The target is the head decoration protein from Oceanospirillaceae.

Target sequence: MIEQYIPETWVTGSEPMVTVEGKLAAGLTVAKYTPLGLKKSTGEFHVWDPAATDGTEVAVRLAPAVLDSTGGAVSVQLIKAGTFNPDLVAWPGAATDVQKACAFVGTPIGLQLPG

Starting binder sequence: GETRQFELPDGDIITMTVKNEKKDKKTGKYTRADAEVIETDKKGNEISTGKMRKRNGHPFYDKRLKYSSGRTQSELYDIEIHMMDVLKRL

The predicted pose of the binder on its target:
Amino acid sequence: MIEQYIPETWVTGSEPMVTVEGKLAAGLTVAKYTPLGLKKSTGEFHVWDPAATDGTEVAVRLAPAVLDSTGGAVSVQLIKAGTFNPDLVAWPGAATDVQKACAFVGTPIGLQLPG
Amino acid sequence: GETRQFELPDGDIITMTVKNEKKDKKTGKYTRADAEVIETDKKGNEISTGKMRKRNGHPFYDKRLKYSSGRTQSELYDIEIHMMDVLKRL
Repeated sequence: MIEQYIPETWVTGSEPMVTVEGKLAAGLTVAKYTPLGLKKSTGEFHVWDPAATDGTEVAVRLAPAVLDSTGGAVSVQLIKAGTFNPDLVAWPGAATDVQKACAFVGTPIGLQLPG
Repeated sequence: GETRQFELPDGDIITMTVKNEKKDKKTGKYTRADAEVIETDKKGNEISTGKMRKRNGHPFYDKRLKYSSGRTQSELYDIEIHMMDVLKRL
């Protein structure tokens, strides 16, 4: 049986989606499309935390799938570039609209609602 | 071996064929694989080809599908993220 693909309209721009390897910190269960920041003391990725001061307050990647590091830190593929639907991003529940608007500033990741 | 197929809204078929696979016996999922990707129309004509890899349980692209007429680039990239989901689950 051939499955039917149902589009979710995640990619909303004409730039290619690009992934790159990164190290996810141990002990995480990360939902698809979660923003991730880089902890400067370890060089490992954590869930974006706009209230942090350790580097993870800057969102630089998106999770392309559910990621699981509960068995230890793992090297994973992370989205580094492209233009994506902000309605599908798995924002932390406490994030404000301003924090979301600023999350990816200075990165090759853009946010844009579908057309 | 293993194949997966799905139909796109325009009627084209994506076929993903797994090669060079290695499974984690505890989870039954591939920790390492290559996936050959072929896009065909309903008549079986080849439209595009691609290649994905899975390493340490995580998929990524080696060769992306080519842009084809009747589809925007963003639609193509949505199809590509779906293929990553399919390979992730295998």

Every structure and every effect on binding described here is computed, not measured.

## Mutant 1: Y77I

Q: Y77, on the binder's helix, rests against target V11, E15 and P16. Can I order Y77I without worrying about losing binding?

A: No, predicted binding drops, and the starting sequence remains the working design. The mutant cannot be placed reliably on the target. Perhaps the shorter, branched isoleucine cannot cover the loop surface that the ring spans.

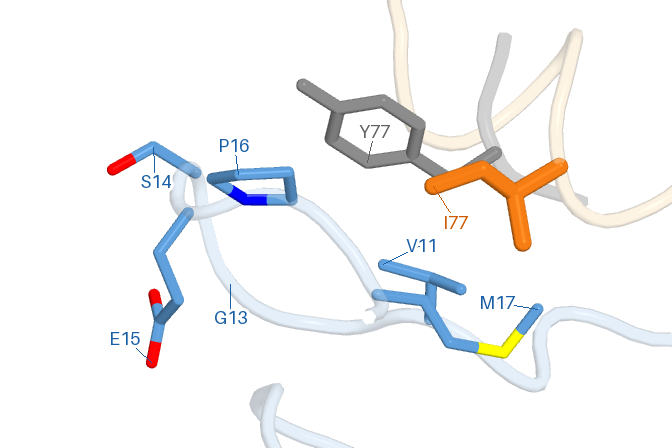
Y77I near target V11, E15 and P16, with the old side chain gray, the new one orange and target residues blue. Throughout, dashed lines are the polar contacts of just the one model drawn; the text counts only contacts that most of the models share.

## Mutant 2: Q5F and I81T

Q: In the binder's first strand, Q5 touches target I2 and pairs backbones with E3, while helical I81 meets target W10, M17 and Y33. After Q5F and I81T, does the binder bind more or less avidly?

A: Less avidly, by prediction, so both are dropped. No dependable complex emerges. Threonine may be too small and polar for that hydrophobic patch, but either edit could be responsible.

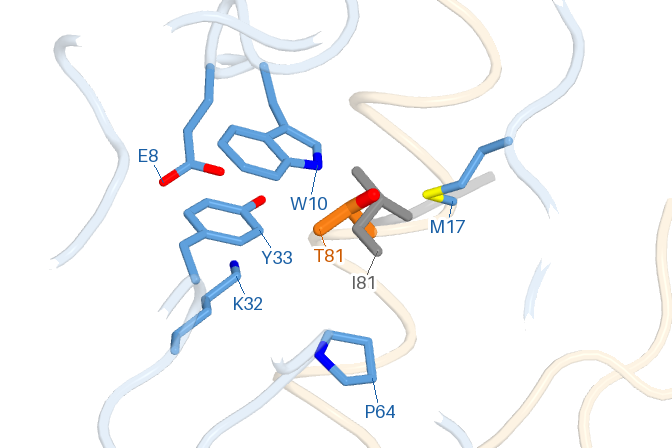
I81T near target W10, M17 and Y33.

## Mutant 3: F6Y and M84A

Q: First-strand F6 lies against target E3 and Y5, and helical M84 against target P64. Would you expect F6Y with M84A to help the binder engage?

A: No, the pair should hinder engagement and is not kept. The modelled placement is too uncertain to read, and the added hydroxyl's effect cannot be separated from that of trimming the methionine.

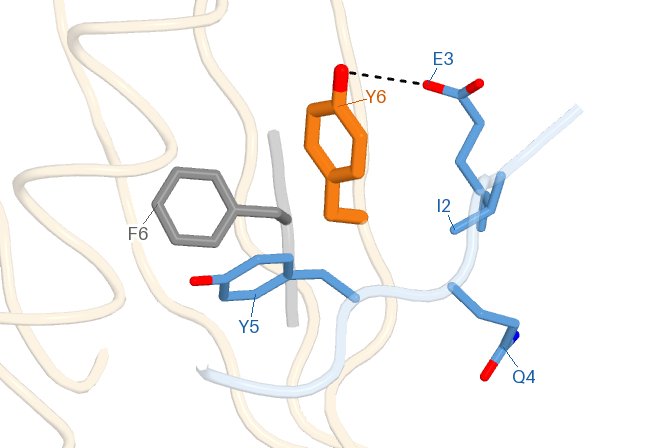
F6Y beside target I2 through Y5.

## Mutant 4: P59L

Q: P59, in the binder's fifth strand, only grazes target Q77. Is P59L a gain, a loss or neutral for binding?

A: A predicted loss, so proline stays. There is no trustworthy model of the new contacts, and the faint original one does not explain the result. Proline's rigidity may help shape this strand.

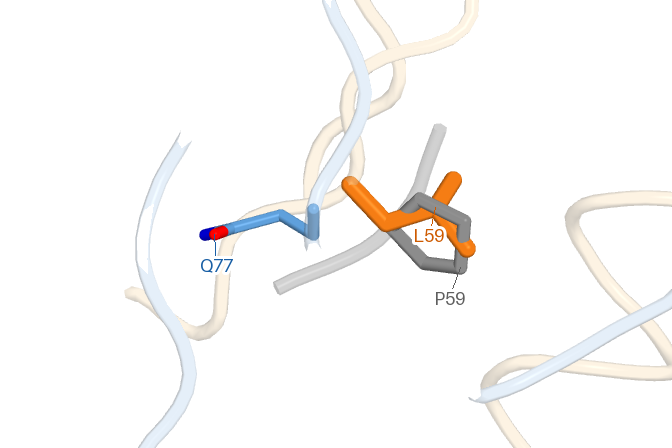
P59L beside target Q77.

## Mutant 5: D78E and I81L

Q: On the helix, D78 hydrogen-bonds to the backbone of target T9, W10 and V11, and I81 contacts target W10, M17 and Y33. Would D78E with I81L be worth keeping?

A: Yes, predicted binding improves greatly, and this becomes the working design. E78 bonds to the backbone of target E8, W10 and V11 and leans on the last two, while L81 sits against target M17 and P64. Elsewhere, binder H58 gains a bond to the backbone of target D68, and binder Q5 loses its pairing.

Glutamate's extra reach may suit the loop, or leucine's shape may seat the helix better. Neither edit can be credited alone.

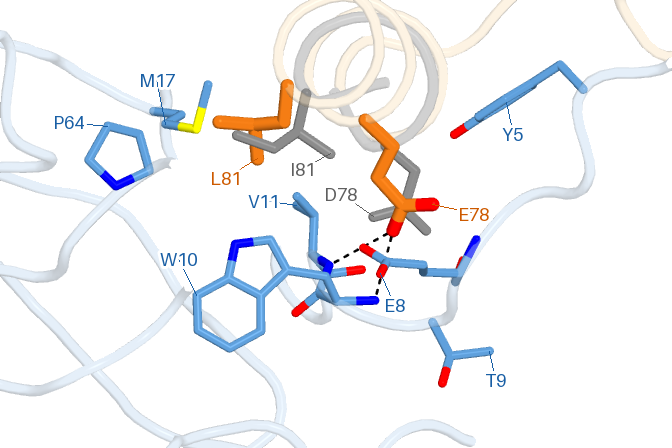
D78E and I81L among target E8, W10, V11, M17 and P64.

## Mutant 6: E7R

Q: First-strand E7 pairs backbones with target E3 and Y5, hydrogen-bonds to Q4 and touches I2. Can I order E7R without sacrificing binding?

A: Yes, binding is expected to hold steady, though the working design keeps E7. Arginine preserves the pairing and rests on target Q4 without the hydrogen bond. Tolerating a charge reversal suggests that this position works mainly through its backbone.

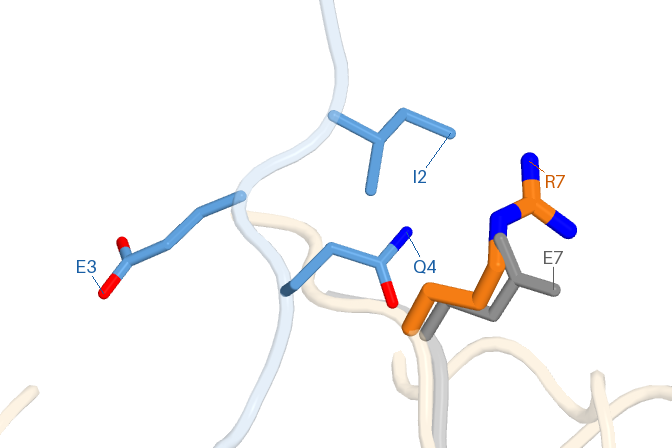
E7R alongside target I2, E3 and Q4.

## Mutant 7: F60H

Q: Fifth-strand F60 covers the target strand residues E21, S75, V76 and Q77. After F60H, is binding more or less avid?

A: Far less avid, the prediction says, so F60 stays. Histidine touches only target V76 and Q77. It hydrogen-bonds to Q77, but binder Y61 loses its backbone bond to that residue. A smaller, polar ring seems a poor substitute for broad nonpolar coverage.

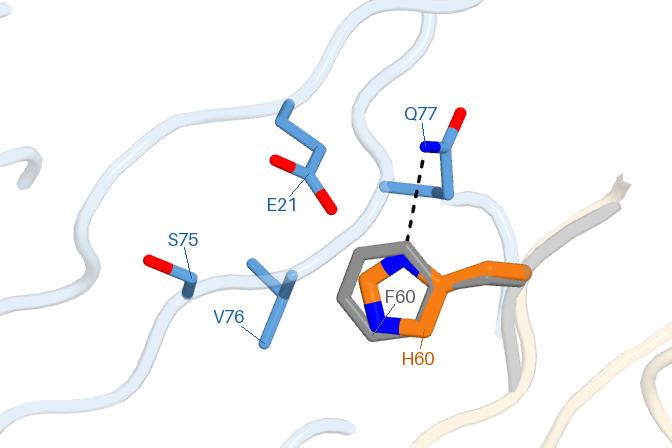
F60H against target E21, S75, V76 and Q77.

## Mutant 8: D85Y

Q: D85, late in the helix, forms a salt bridge with target K32. Would you expect D85Y to help engagement?

A: No, it is predicted to hinder engagement severely, and aspartate is retained. The mutant finds no convincing position on the target. A bulky, neutral ring cannot replace the charge pairing with lysine, which is a plausible cause.

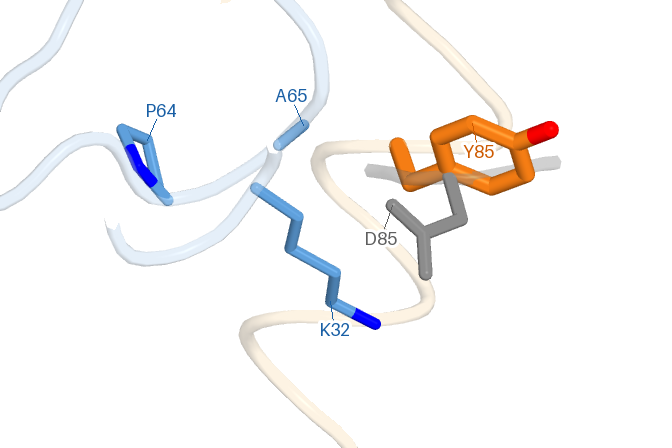
D85Y near target K32, P64 and A65.

## Mutant 9: P59F

Q: In the working design, P59 still just brushes target Q77. How would you label P59F: gain, loss or neutral?

A: A large computed loss, and the edit is discarded. As with leucine, the bound arrangement is uncertain, so contacts offer no explanation. Both replacements add bulk and remove proline's backbone constraint, and either change might unsettle neighboring H58 and F60 on the binder.

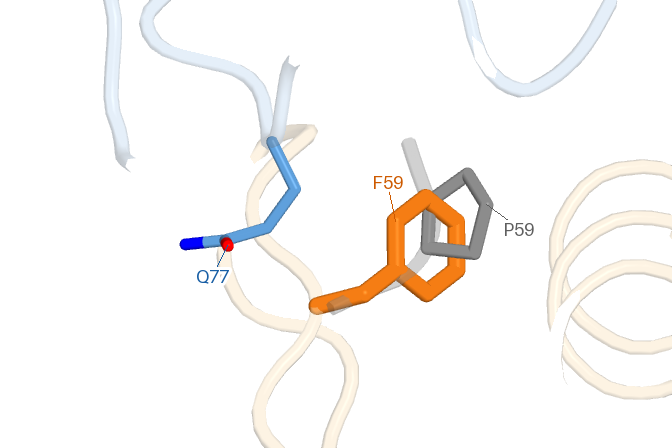
P59F next to target Q77.

## Mutant 10: L81A and K88R

Q: L81 contacts target M17 and P64, while K88, near the helix end, skims target V66. If L81A and K88R were adopted, would they be worth keeping?

A: No, predicted binding declines sharply. A81 reaches only target M17, while R88 bonds to the backbone of target P64 and touches A65. Binder H58 also lets go of target L67 and D68. Lost hydrophobic bulk at position 81 is a reasonable suspect, but these edits are not tested separately.

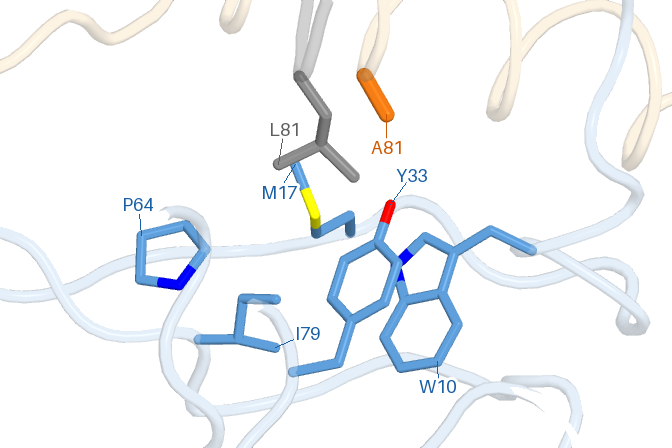
L81A among target W10, M17, Y33 and P64.

## Mutant 11: F60S

Q: The ring of F60 spans target E21 and S75 through Q77. Can I order F60S without fear of weaker binding?

A: No, binding is expected to fall steeply, so phenylalanine remains. Serine touches only target Q77, and the binder loses both the Y61 backbone bond and the D85 salt bridge. Together with histidine, this suggests that the site needs a large hydrophobic side chain.

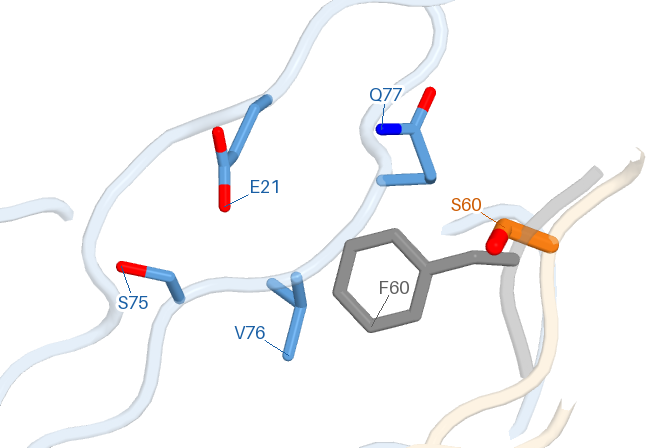
F60S facing target E21, S75, V76 and Q77.

## Mutant 12: E78N

Q: Helical E78 hydrogen-bonds to the backbone of target E8, W10 and V11. After E78N, does the binder hold on more or less avidly?

A: Much less avidly, as modelled, and E78 stays. No reliable bound structure is available to inspect. In this working design, a shorter, uncharged side chain may grip the loop too loosely to keep the binder in place.

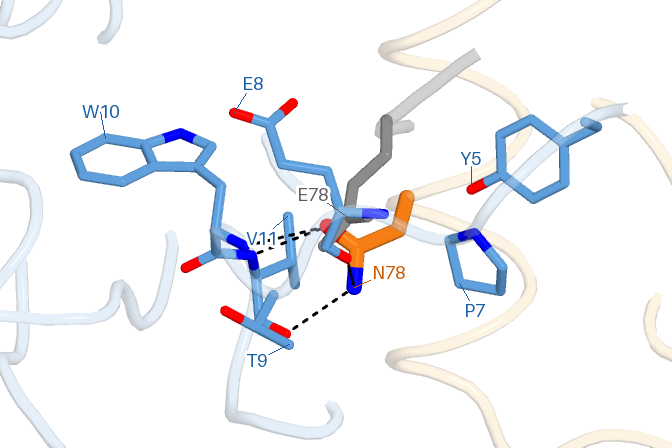
E78N beside target Y5 and P7 through V11.

## Mutant 13: F6E

Q: F6 lies along target E3 and Y5, near the start of the target chain. Would you expect F6E to help the binder engage?

A: No, it should hinder engagement and is set aside. Glutamate loses the contact with target Y5 and puts a negative charge beside E3, while binder F60 slips off target E21 and S75. Repulsion and lost aromatic packing probably both contribute.

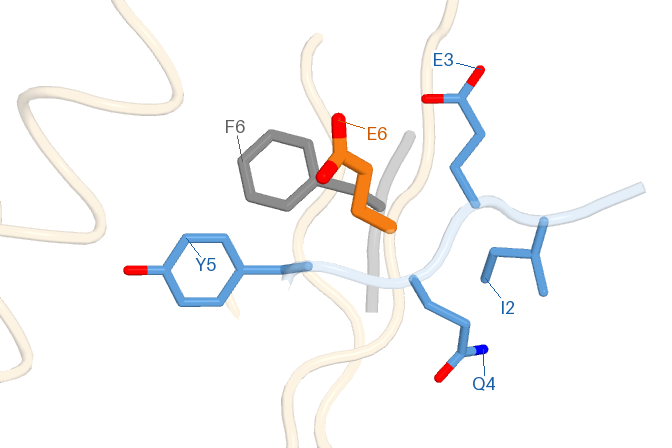
F6E alongside target I2, E3, Q4 and Y5.

## Mutant 14: M84F

Q: From the helix, M84 touches target P64 and Q77. Is M84F a gain, a loss or neutral?

A: A predicted loss, so methionine is kept. Phenylalanine meets the same two residues, and only binder E7's contact with target I2 disappears, which hardly explains the result. A flexible chain may fit here better than a rigid ring.

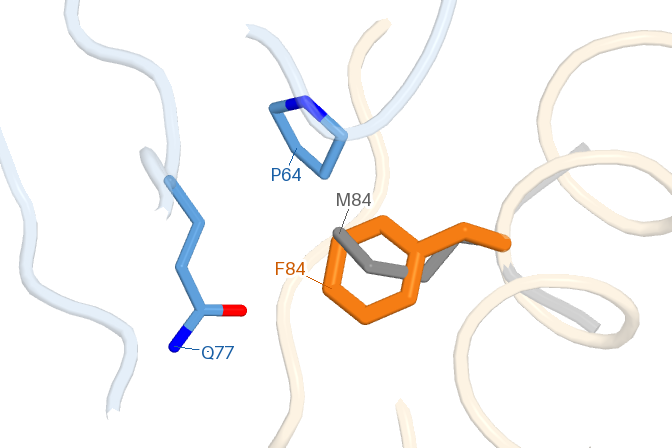
M84F near target P64 and Q77.

## Mutant 15: H58N

Q: Fifth-strand H58 touches target L67, D68, V74 and V76 and bonds to the backbone of D68. Would H58N be worth keeping for binding?

A: Yes, computed binding improves by a wide margin, and N58 joins the working design. Asparagine keeps the hydrogen bond and every partner except target V74. Elsewhere, binder R53 gains a salt bridge with target E21, binder L81 reaches target Y33, and binder K88 settles against target V66.

The compact amide may supply the same bond while letting the surrounding surfaces fit more closely.

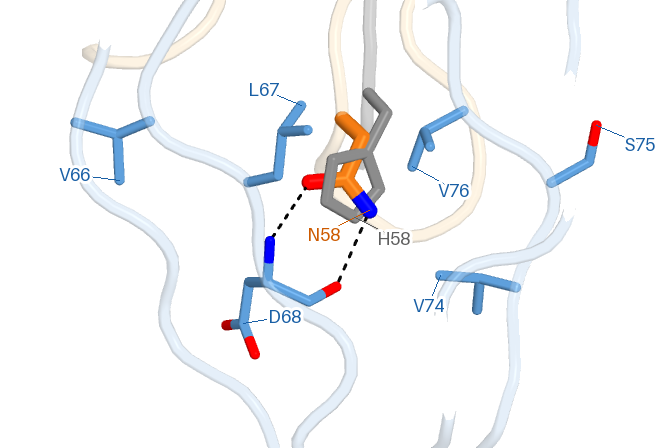
H58N among target L67, D68, V74 and V76.

## Mutant 16: E78N

Q: With N58 in place, E78 lies against target W10 and V11 and bonds to their backbone. Can I order E78N on this design without losing binding?

A: Yes, predicted binding holds about steady, though the working design retains E78. N78 bonds to the backbone of target E8 and V11, and binder Q5 and I79 gain backbone bonds to target E3 and Y5, respectively.

The same edit is very costly in mutant 12, which differs only in having H58. A better fit around N58 may make the interface less dependent on glutamate.

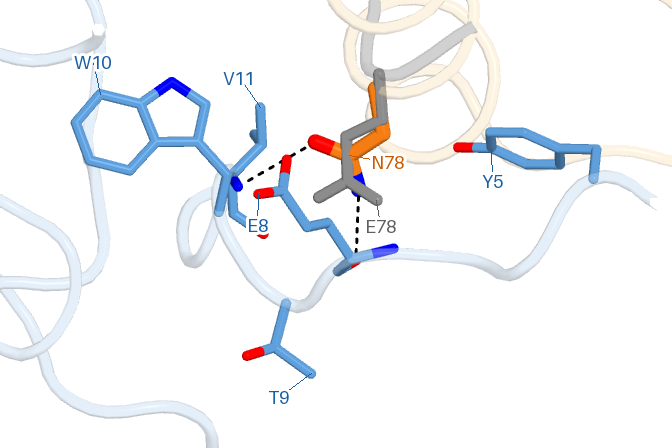
E78N near target Y5, E8, W10 and V11.

## Mutant 17: N58Q and S68P

Q: N58 contacts target L67, D68 and V76, while binder S68 sits in a loop with no lasting target contact. After N58Q and S68P, is binding more or less avid?

A: Far less avid, by prediction, and neither edit is kept. Q58 still bonds to the backbone of target D68, but its packing shifts to V74 and V76. The binder loses its R53 salt bridge, N56 contact and Y61 backbone bond, and P68 remains unengaged. The longer amide may displace the strand, or proline may distort the loop.

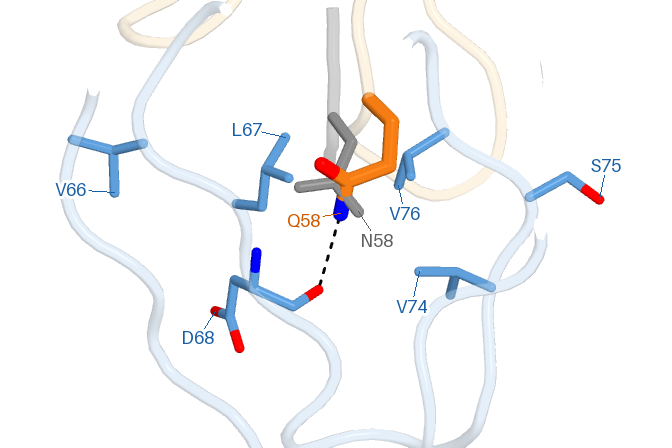
N58Q among target L67, D68, V74 and V76.

## The final design

The best design overall carries D78E, I81L and H58N, and is predicted to bind far better than the start, with a confidently modelled interface.

Final sequence: GETRQFELPDGDIITMTVKNEKKDKKTGKYTRADAEVIETDKKGNEISTGKMRKRNGNPFYDKRLKYSSGRTQSELYEIELHMMDVLKRL

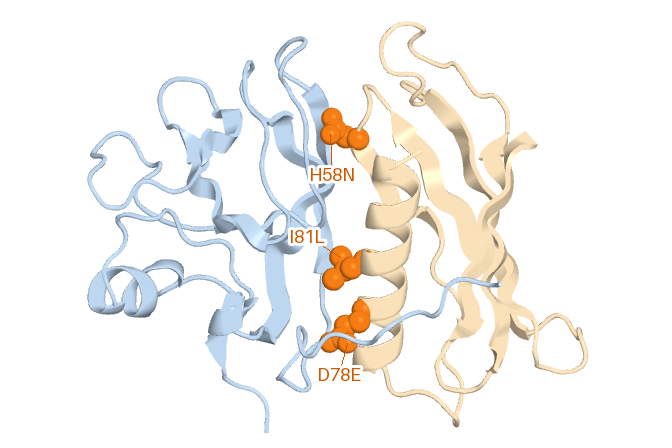
The final complex, with the target pale blue, the binder pale orange and the side chains changed by H58N, D78E and I81L as orange spheres.

## What this target wants

On the binder's fifth strand, the predictions favor a compact hydrogen-bonding residue at 58 for the backbone of target D68, proline at 59, and a large nonpolar ring at 60 over target E21 and S75 through Q77. They disfavor bulky replacements at 59 and smaller, polar ones at 60.

On the helix, they favor tyrosine over isoleucine at 77, methionine over phenylalanine at 84, and an acid at 85 opposite target K32. Glutamate at 78, bonding to the target loop at W10 and V11, is favored together with leucine at 81 against target M17, Y33 and P64. Asparagine at 78 is tolerated only in the design carrying N58. Shrinking position 81 looks risky, although that evidence comes from paired edits.

On the first strand, the predictions favor keeping position 7's backbone paired with target E3 and Y5, with either charge accepted on its side chain. At 6 they favor phenylalanine against target Y5, and argue against placing an acid beside target E3.